An exposed helical surface that mixes oily and charged side chains poses a double problem: a binder must cover the hydrophobic groups while leaving nearby charges either paired or in water. The target here, the UPF0291 protein C0604_09685 from the Terrabacteria group, presents such a surface to an antibody Fv.

Target sequence: MKEKERLDRINQLARKQKSEGLSEEEKKEQKILREEYLKAFRKQFRQQLDSIRIVDEKDKNKGMN

Starting Fv: VH: QVQLVESGGGLVQPGGSLRLSCAASGFTFSNSAMSWVRQAPGKGLEWVSAIMPRVDMTYYADSVKGRFTISRDNSKNTLYLQMNSLRAEDTAVYYCARIGFGRDEKLTFDVWGQGTLVTVSS VL: QSALTQPASVSGSPGQSITISCTGTSSDVGGYNAVSWYQQHPGKAPKLMIYGDSSRASGVSNRFSGSKSGNTASLTISGLQAGDEADYYCSSELGPEVTAVFGTGTKVEIK

Predicted structure:
Amino acid sequence: MKEKERLDRINQLARKQKSEGLSEEEKKEQKILREEYLKAFRKQFRQQLDSIRIVDEKDKNKGMN
Amino acid sequence: QVQLVESGGGLVQPGGSLRLSCAASGFTFSNSAMSWVRQAPGKGLEWVSAIMPRVDMTYYADSVKGRFTISRDNSKNTLYLQMNSLRAEDTAVYYCARIGFGRDEKLTFDVWGQGTLVTVSS
Amino acid sequence: QSALTQPASVSGSPGQSITISCTGTSSDVGGYNAVSWYQQHPGKAPKLMIYGDSSRASGVSNRFSGSKSGNTASLTISGLQAGDEADYYCSSELGPEVTAVFGTGTKVEIK
Repeated sequence: MKEKERLDRINQLARKQKSEGLSEEEKKEQKILREEYLKAFRKQFRQQLDSIRIVDEKDKNKGMN
Repeated sequence: QVQLVESGGGLVQPGGSLRLSCAASGFTFSNSAMSWVRQAPGKGLEWVSAIMPRVDMTYYADSVKGRFTISRDNSKNTLYLQMNSLRAEDTAVYYCARIGFGRDEKLTFDVWGQGTLVTVSS
Repeated sequence: QSALTQPASVSGSPGQSITISCTGTSSDVGGYNAVSWYQQHPGKAPKLMIYGDSSRASGVSNRFSGSKSGNTASLTISGLQAGDEADYYCSSELGPEVTAVFGTGTKVEIK
């Protein structure tokens, strides 16, 4: 599943959960998608810090933004 | 300069409601996960809630579930905390914090506001 | 969810070293292996000092060092100065979700 499709499905499930609730299958799907999102998000943020570390030989403070 | 500024605190009666705001500047707010952390007078820090960017994923401490709602408006660079059914034990300074992830991909709170005081008293 | 255990206070003389402990369980300090430390002066917001167990935040003196063994993390402050007198909190993430817990806090006193 592409990243955009994962984000859209997470938001679709969140809206459905608030309005009518989720089936057990949908709850399981929601858990998997949220875990995948969090894993990707944590990794993306860490990679930005690592990229700043490579560039940081010139400016050590910019990576804290 | 990265900055977080909280507002909306005040005196409220038990059972009342308040909405806190946190204005963010100096960073791309729409890409950042954000949190509320509170501190009762003379006490320690207590994590309250967190919200992810761009997806409808929110997290709450058990002590506030069902009463507090975290939200964000990325077009205004603003984080919110709607507090309902307030109790005396909710009396605290409420801090807005930016969530960061270290090299190990674990959560930290790397930027803090100065806090806004909420007093719940009759 | 229980707070991480810290001593209520630790004291030292100017120029000495002190260590603050932060003890949790295998589900927090020991399980996720990343502890952060915050300094808070009276009436001020917390400031991130250490993250990822031992990494110093930008602008933090090398007099501050962090370490971890098992379920216990430690913050060591060497060369104690008056400006180090503050409250110190550890934190750890709970589980795989974006949730956290703080320690009980330690007051550092210079005598």

All complexes are predicted, and effects on binding are inferred from their computed interface scores rather than measured. Numbering is sequential along each chain, and antibody residues are marked heavy or light. Each design is compared with the template, the best design so far, and its replacements are carried forward only where stated.

## Design 1

Heavy M57W, R98V, E105W and K106S come first. Heavy Met57 lies against target Ile10, Arg34, Tyr37 and Leu38, while heavy Glu105 meets target Arg42, Lys43 and Arg46. Heavy Lys106 grazes target Arg42, and heavy Arg98 has no lasting contact.

The design is predicted to diminish binding. No reliable pose emerges, though two bulky tryptophans could plausibly crowd the interface.

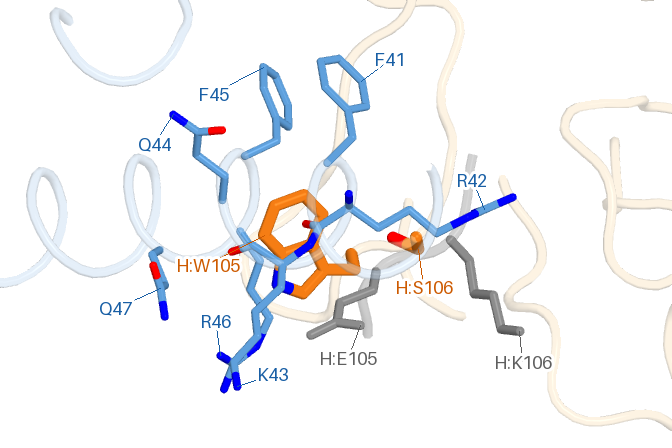
Heavy E105W and K106S are overlaid on the template pose, with old side chains gray, new ones orange and target residues, including Arg42, Lys43 and Arg46, blue. In every panel, a dashed line is a polar contact in that particular model; only those that persist from model to model count as bonds in the text.

## Design 2

Heavy M57D accompanies heavy F101I and R103E. Besides the methionine's contacts, these involve heavy Phe101, which rests on target Phe41, Arg42 and Phe45, and heavy Arg103, which has a backbone hydrogen bond with target Arg46.

The combination is inferior by the score. Its geometry is uncertain, but placing aspartate among hydrophobic groups may be costly.

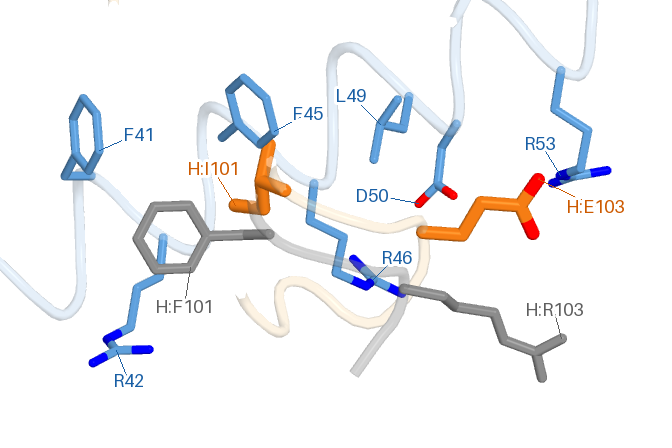
Heavy F101I and R103E are overlaid on the template pose near target Phe41, Phe45 and Arg46.

## Design 3

The replacements are heavy V55A, R98H and G100D. Heavy Val55 contacts target Leu7 and Tyr37, heavy Gly100 brushes target Phe45, and heavy Arg98 lacks a steady target partner.

Reduced affinity is expected. Without a dependable structure, lost valine packing and a charge beside an aromatic ring remain only possible causes.

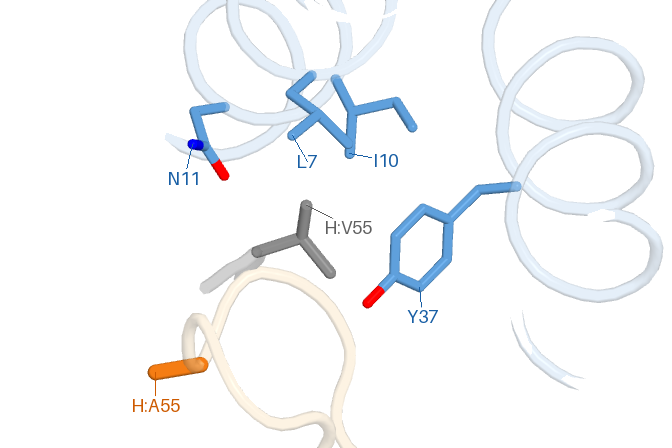
Heavy V55A is overlaid on the template pose beside target Leu7, Ile10 and Tyr37.

## Design 4

Heavy N31I changes a CDR-H1 asparagine that skims target Phe41.

This replacement is predicted to boost binding and enters the template. The isoleucine lightly touches target Phe41 and Gln48, and heavy Arg54 gains a salt bridge to target Glu3. A nonpolar side chain may suit the edge of the aromatic patch, although the benefit could be indirect.

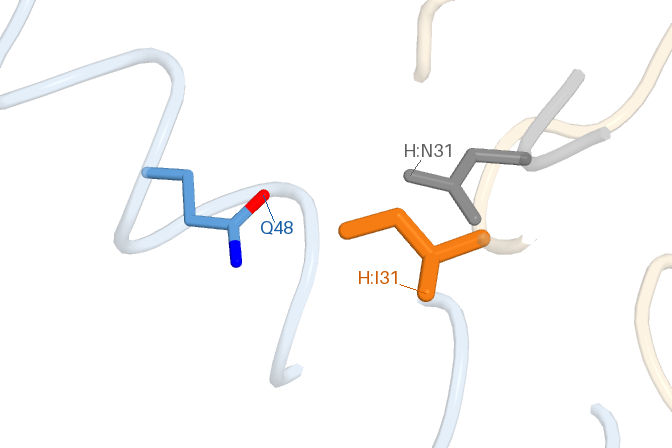
Heavy N31I is shown with target Gln48.

## Design 5

Heavy V55T and F101Y add hydroxyl groups against target Leu7, Ile10 and Tyr37 and against target Phe41, Arg42 and Phe45, respectively. Heavy D104N and L107E alter residues that just reach target Arg46 and Arg42.

By the score, the design is far inferior. It has no trustworthy pose, and the cost of burying polar groups is one possible explanation.

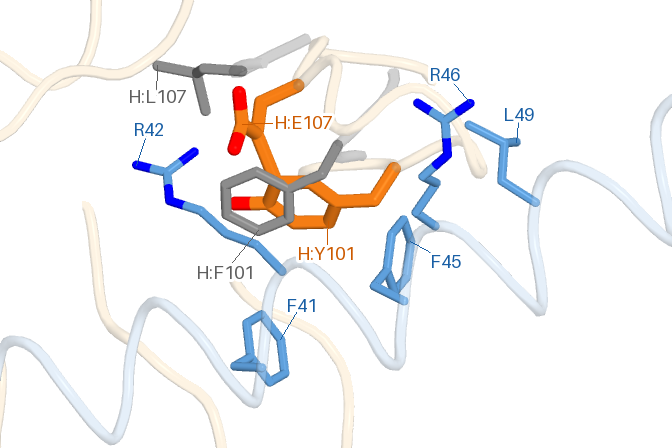
Heavy F101Y and L107E are overlaid on the template pose near target Phe41, Arg42 and Phe45.

## Design 6

Heavy R103E now appears alone. In this template, the CDR-H3 arginine only grazes target Arg46.

The charge reversal is expected to enhance affinity and is kept. Heavy Glu103 forms a backbone hydrogen bond with target Arg46, and an acid probably suits this basic stretch of helix. Design 2 shows how a useful replacement can go unnoticed in a group.

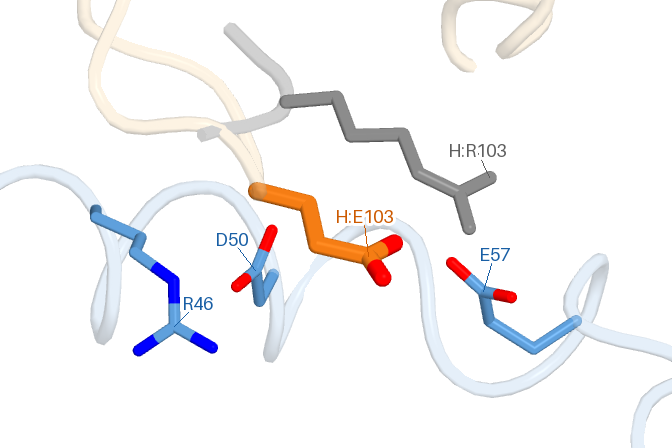
Heavy R103E is shown with target Arg46, Asp50 and Glu57.

## Design 7

Heavy P53A, T58N and G102A join light R56V. Heavy Pro53 lies on target Phe41 and shares a backbone hydrogen bond with target Tyr37. Heavy Thr58 brushes target Arg34, heavy Gly102 skims target Arg46 and Leu49, and light Arg56 makes no consistent contact.

Predicted binding is greatly diminished. The pose is unresolved, but losing proline may loosen CDR-H2.

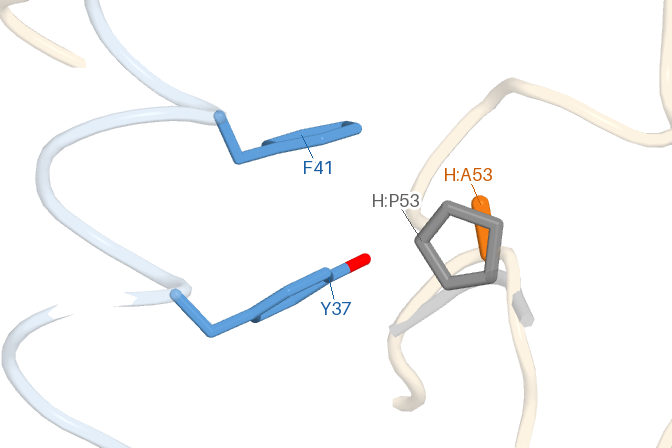
Heavy P53A is overlaid on the template pose beside target Tyr37 and Phe41.

## Design 8

Heavy S32Y, F101Y and G102S change a serine without steady contacts, the ring on target Phe41, Arg42 and Phe45, and the glycine near target Arg46 and Leu49.

The result is inferior by the score. Heavy Tyr32 reaches target Phe45 and Leu49, while heavy Tyr101 retains only target Phe41 and Arg42. Heavy Thr58 gains a backbone hydrogen bond with target Arg34, and heavy Arg54 loses one with target Asn11. These exchanges do not clearly explain the decline.

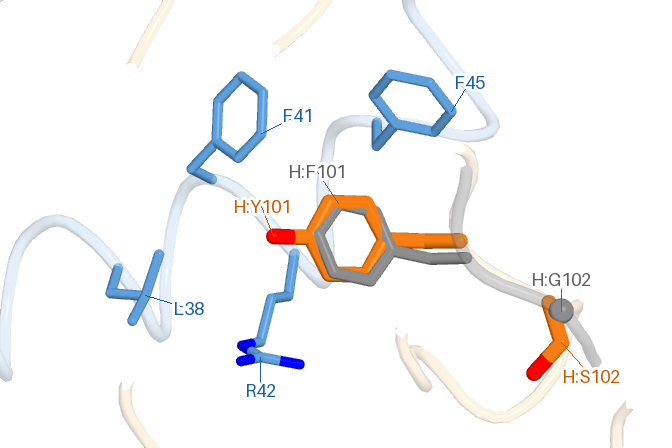
Heavy F101Y and G102S appear near target Phe41, Arg42 and Phe45, with the old binder laid onto the new pose.

## Design 9

Heavy V55A, D56E and L107T are combined with light S58P. Next to the packed valine, heavy Asp56 contacts target Asn11 and Ala14 and forms a salt bridge with target Lys18. Heavy Leu107 grazes target Arg42, as light Ser58 does target Arg53 and Asp56.

The set is expected to reduce affinity sharply. No credible pose is available, but a smaller hydrophobe and a longer acid could both spoil the fit of CDR-H2.

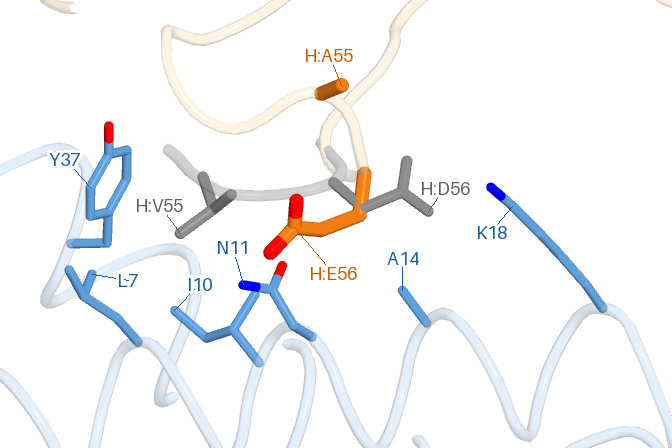
Heavy V55A and D56E are overlaid on the template pose near target Leu7, Asn11, Lys18 and Tyr37.

## Design 10

Heavy E105W alone removes a glutamate that lies along target Arg42, Lys43 and Arg46, with a backbone hydrogen bond to the first.

It is predicted to diminish binding greatly. The pose shifts, and tryptophan keeps only a glancing contact with target Arg42. This basic cluster probably favors a negative charge over a large neutral ring.

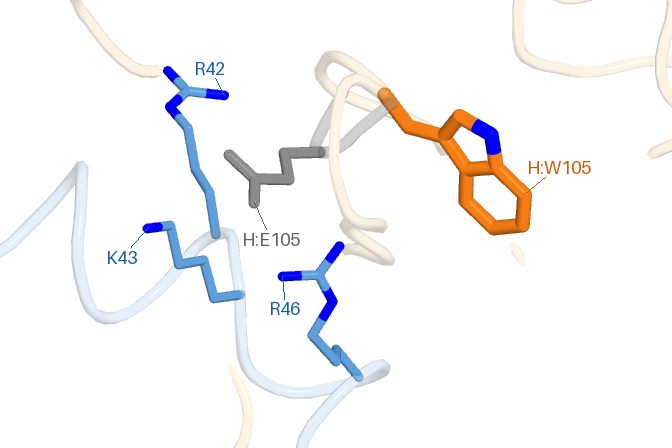
Heavy E105W is shown with target Arg42, Lys43 and Arg46.

## Design 11

Light P96D replaces a CDR-L3 proline that shares a backbone hydrogen bond with target Arg42.

The design is inferior by the score. Aspartate preserves that bond, so the contacts offer no explanation.

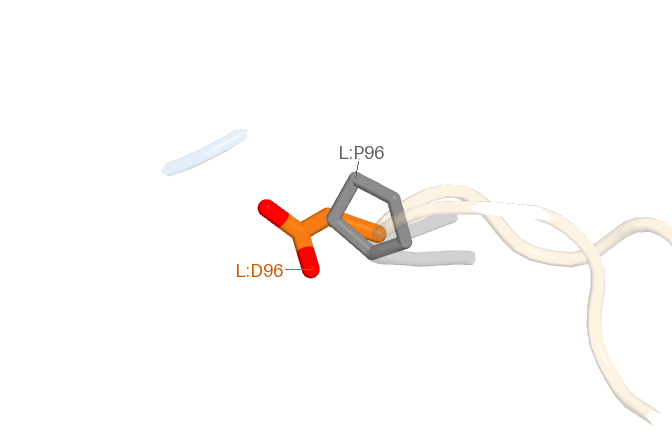
Light P96D is shown with no target residue close enough to draw.

## Design 12

Heavy P53V, G102E and K106D alter the proline at target Tyr37 and Phe41, the glycine near target Arg46 and Leu49, and the lysine bordering target Arg42.

A large reduction in affinity is expected, and the pose is uncertain. As in design 7, loop shape may suffer when proline and glycine are both replaced.

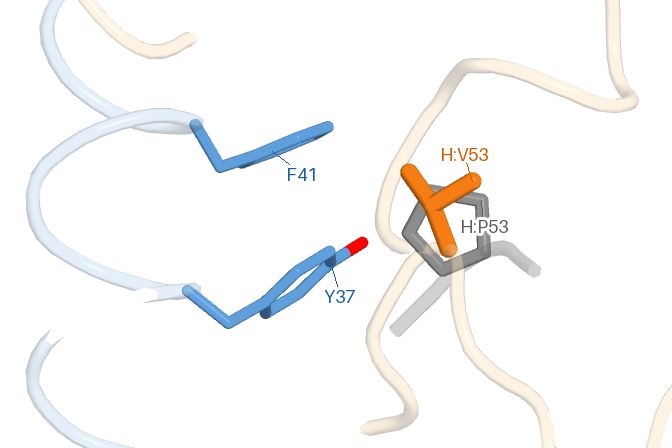
Heavy P53V is overlaid on the template pose beside target Tyr37 and Phe41.

## Design 13

Heavy M52V shortens a CDR-H2 side chain spanning target Tyr37, Leu38 and Phe41.

The replacement is predicted to diminish binding. Valine reaches only target Tyr37, suggesting that methionine's length and flexibility help it cover the patch.

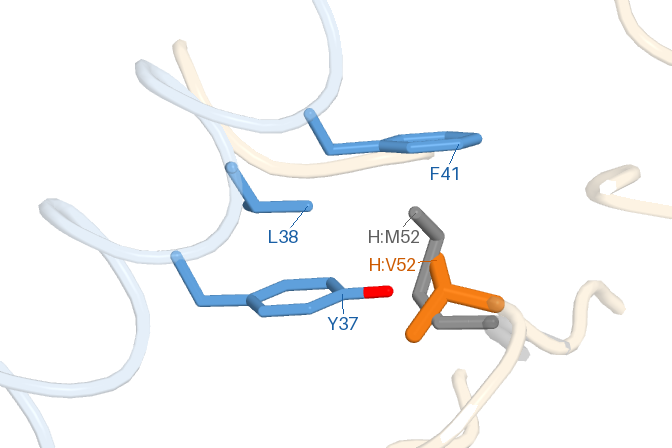
Heavy M52V is shown with target Tyr37, Leu38 and Phe41.

## Design 14

Heavy S32Y and G102S return with light P96D. The original serine has no steady partner, the glycine skims target Arg46 and Leu49, and the proline has its backbone bond with target Arg42.

Superior by the score, this design becomes the template. Heavy Tyr32 covers target Phe45, heavy Ser102 makes a backbone hydrogen bond with target Arg42, and light Asp96 brushes target Leu38. Heavy Ala33 loses its packing against target Phe41, and heavy Met52 and Pro53 lose their interactions with target Tyr37. Each replacement appeared earlier in an inferior design, so their effects seem to depend on context.

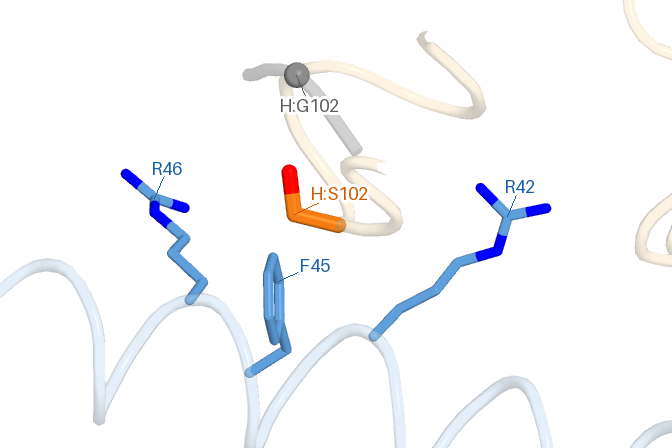
Heavy G102S appears near target Arg42, Phe45 and Arg46, with the old binder laid onto the new pose.

## Design 15

Heavy F101E substitutes an acid for the ring now resting on target Leu38, Phe41 and Arg42.

Binding is predicted to diminish steeply, with no reliable pose. Despite the nearby arginine, this position probably needs hydrophobic surface.

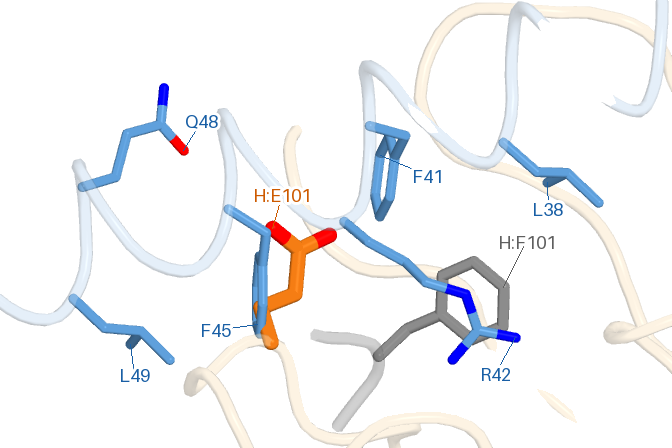
Heavy F101E is overlaid on the template pose near target Leu38, Phe41 and Arg42.

## Design 16

Heavy R54G, G100S and F101Y accompany light V98L. Heavy Arg54 and Gly100 graze target Leu7 and Phe45, respectively. Heavy Phe101 covers target Leu38, Phe41 and Arg42, and light Val98 also lies against that leucine.

The combination is expected to enhance affinity and is retained. Heavy Tyr101 keeps the ring's contacts and adds a hydrogen bond to target Arg42, while the other new residues touch only lightly. Heavy Met52 regains target Tyr37, and heavy Glu105 forms a salt bridge with target Arg46, though light Glu93 loses one with target Arg42. The new bonds may help, but no single replacement can be credited.

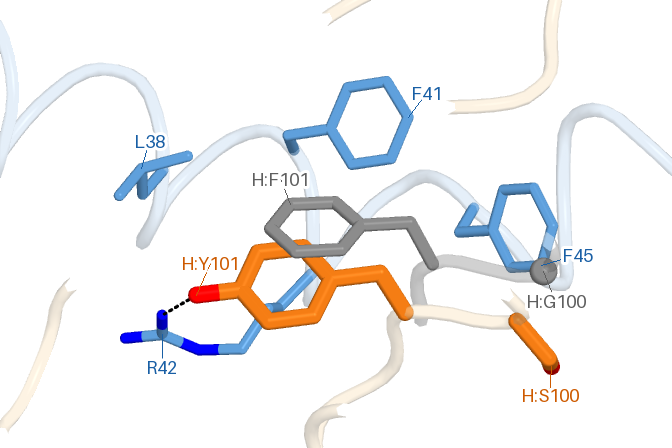
Heavy F101Y and G100S are shown with target Leu38, Phe41, Arg42 and Phe45.

## What the predictions favor

Design 16 is the best overall, far superior to the start by the score. It carries heavy N31I, S32Y, R54G, G100S, F101Y, G102S and R103E, with light P96D and V98L.

Final Fv: VH: QVQLVESGGGLVQPGGSLRLSCAASGFTFSIYAMSWVRQAPGKGLEWVSAIMPGVDMTYYADSVKGRFTISRDNSKNTLYLQMNSLRAEDTAVYYCARISYSEDEKLTFDVWGQGTLVTVSS VL: QSALTQPASVSGSPGQSITISCTGTSSDVGGYNAVSWYQQHPGKAPKLMIYGDSSRASGVSNRFSGSKSGNTASLTISGLQAGDEADYYCSSELGDELTAVFGTGTKVEIK

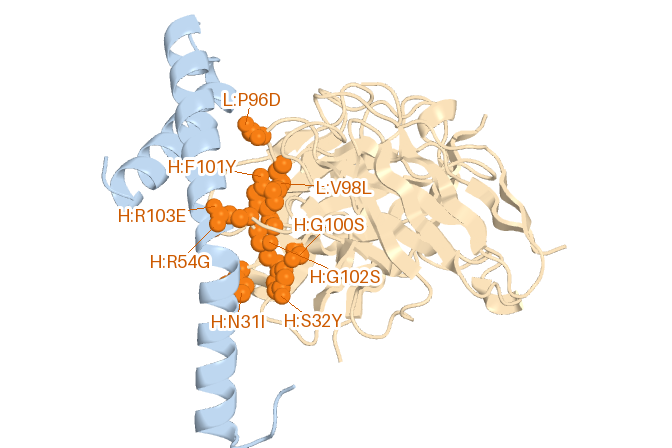
The final complex shows the target in pale blue and the binder in pale orange, with changed side chains as orange spheres.

The predictions favor a hydrophobic center supplied by the heavy chain. Heavy Met52, Pro53, Val55 and Met57 cover target Leu7, Ile10, Tyr37, Leu38 and Phe41, alongside an aromatic ring at heavy position 101, where tyrosine's value appears to depend on its neighbors. Heavy Ile31 and Tyr32 extend the cover toward target Phe45, Leu49 and Ile52.

Around this center, acids are favored: heavy Asp56 at target Lys18, and heavy Glu103 and Glu105 along target Arg42, Lys43 and Arg46. The clearest changes to avoid are shortening heavy Met52, putting an acid at heavy position 101 and exchanging heavy Glu105 for a bulky aromatic. Grouped replacements also argue, less firmly, for preserving heavy Pro53, Val55 and Met57.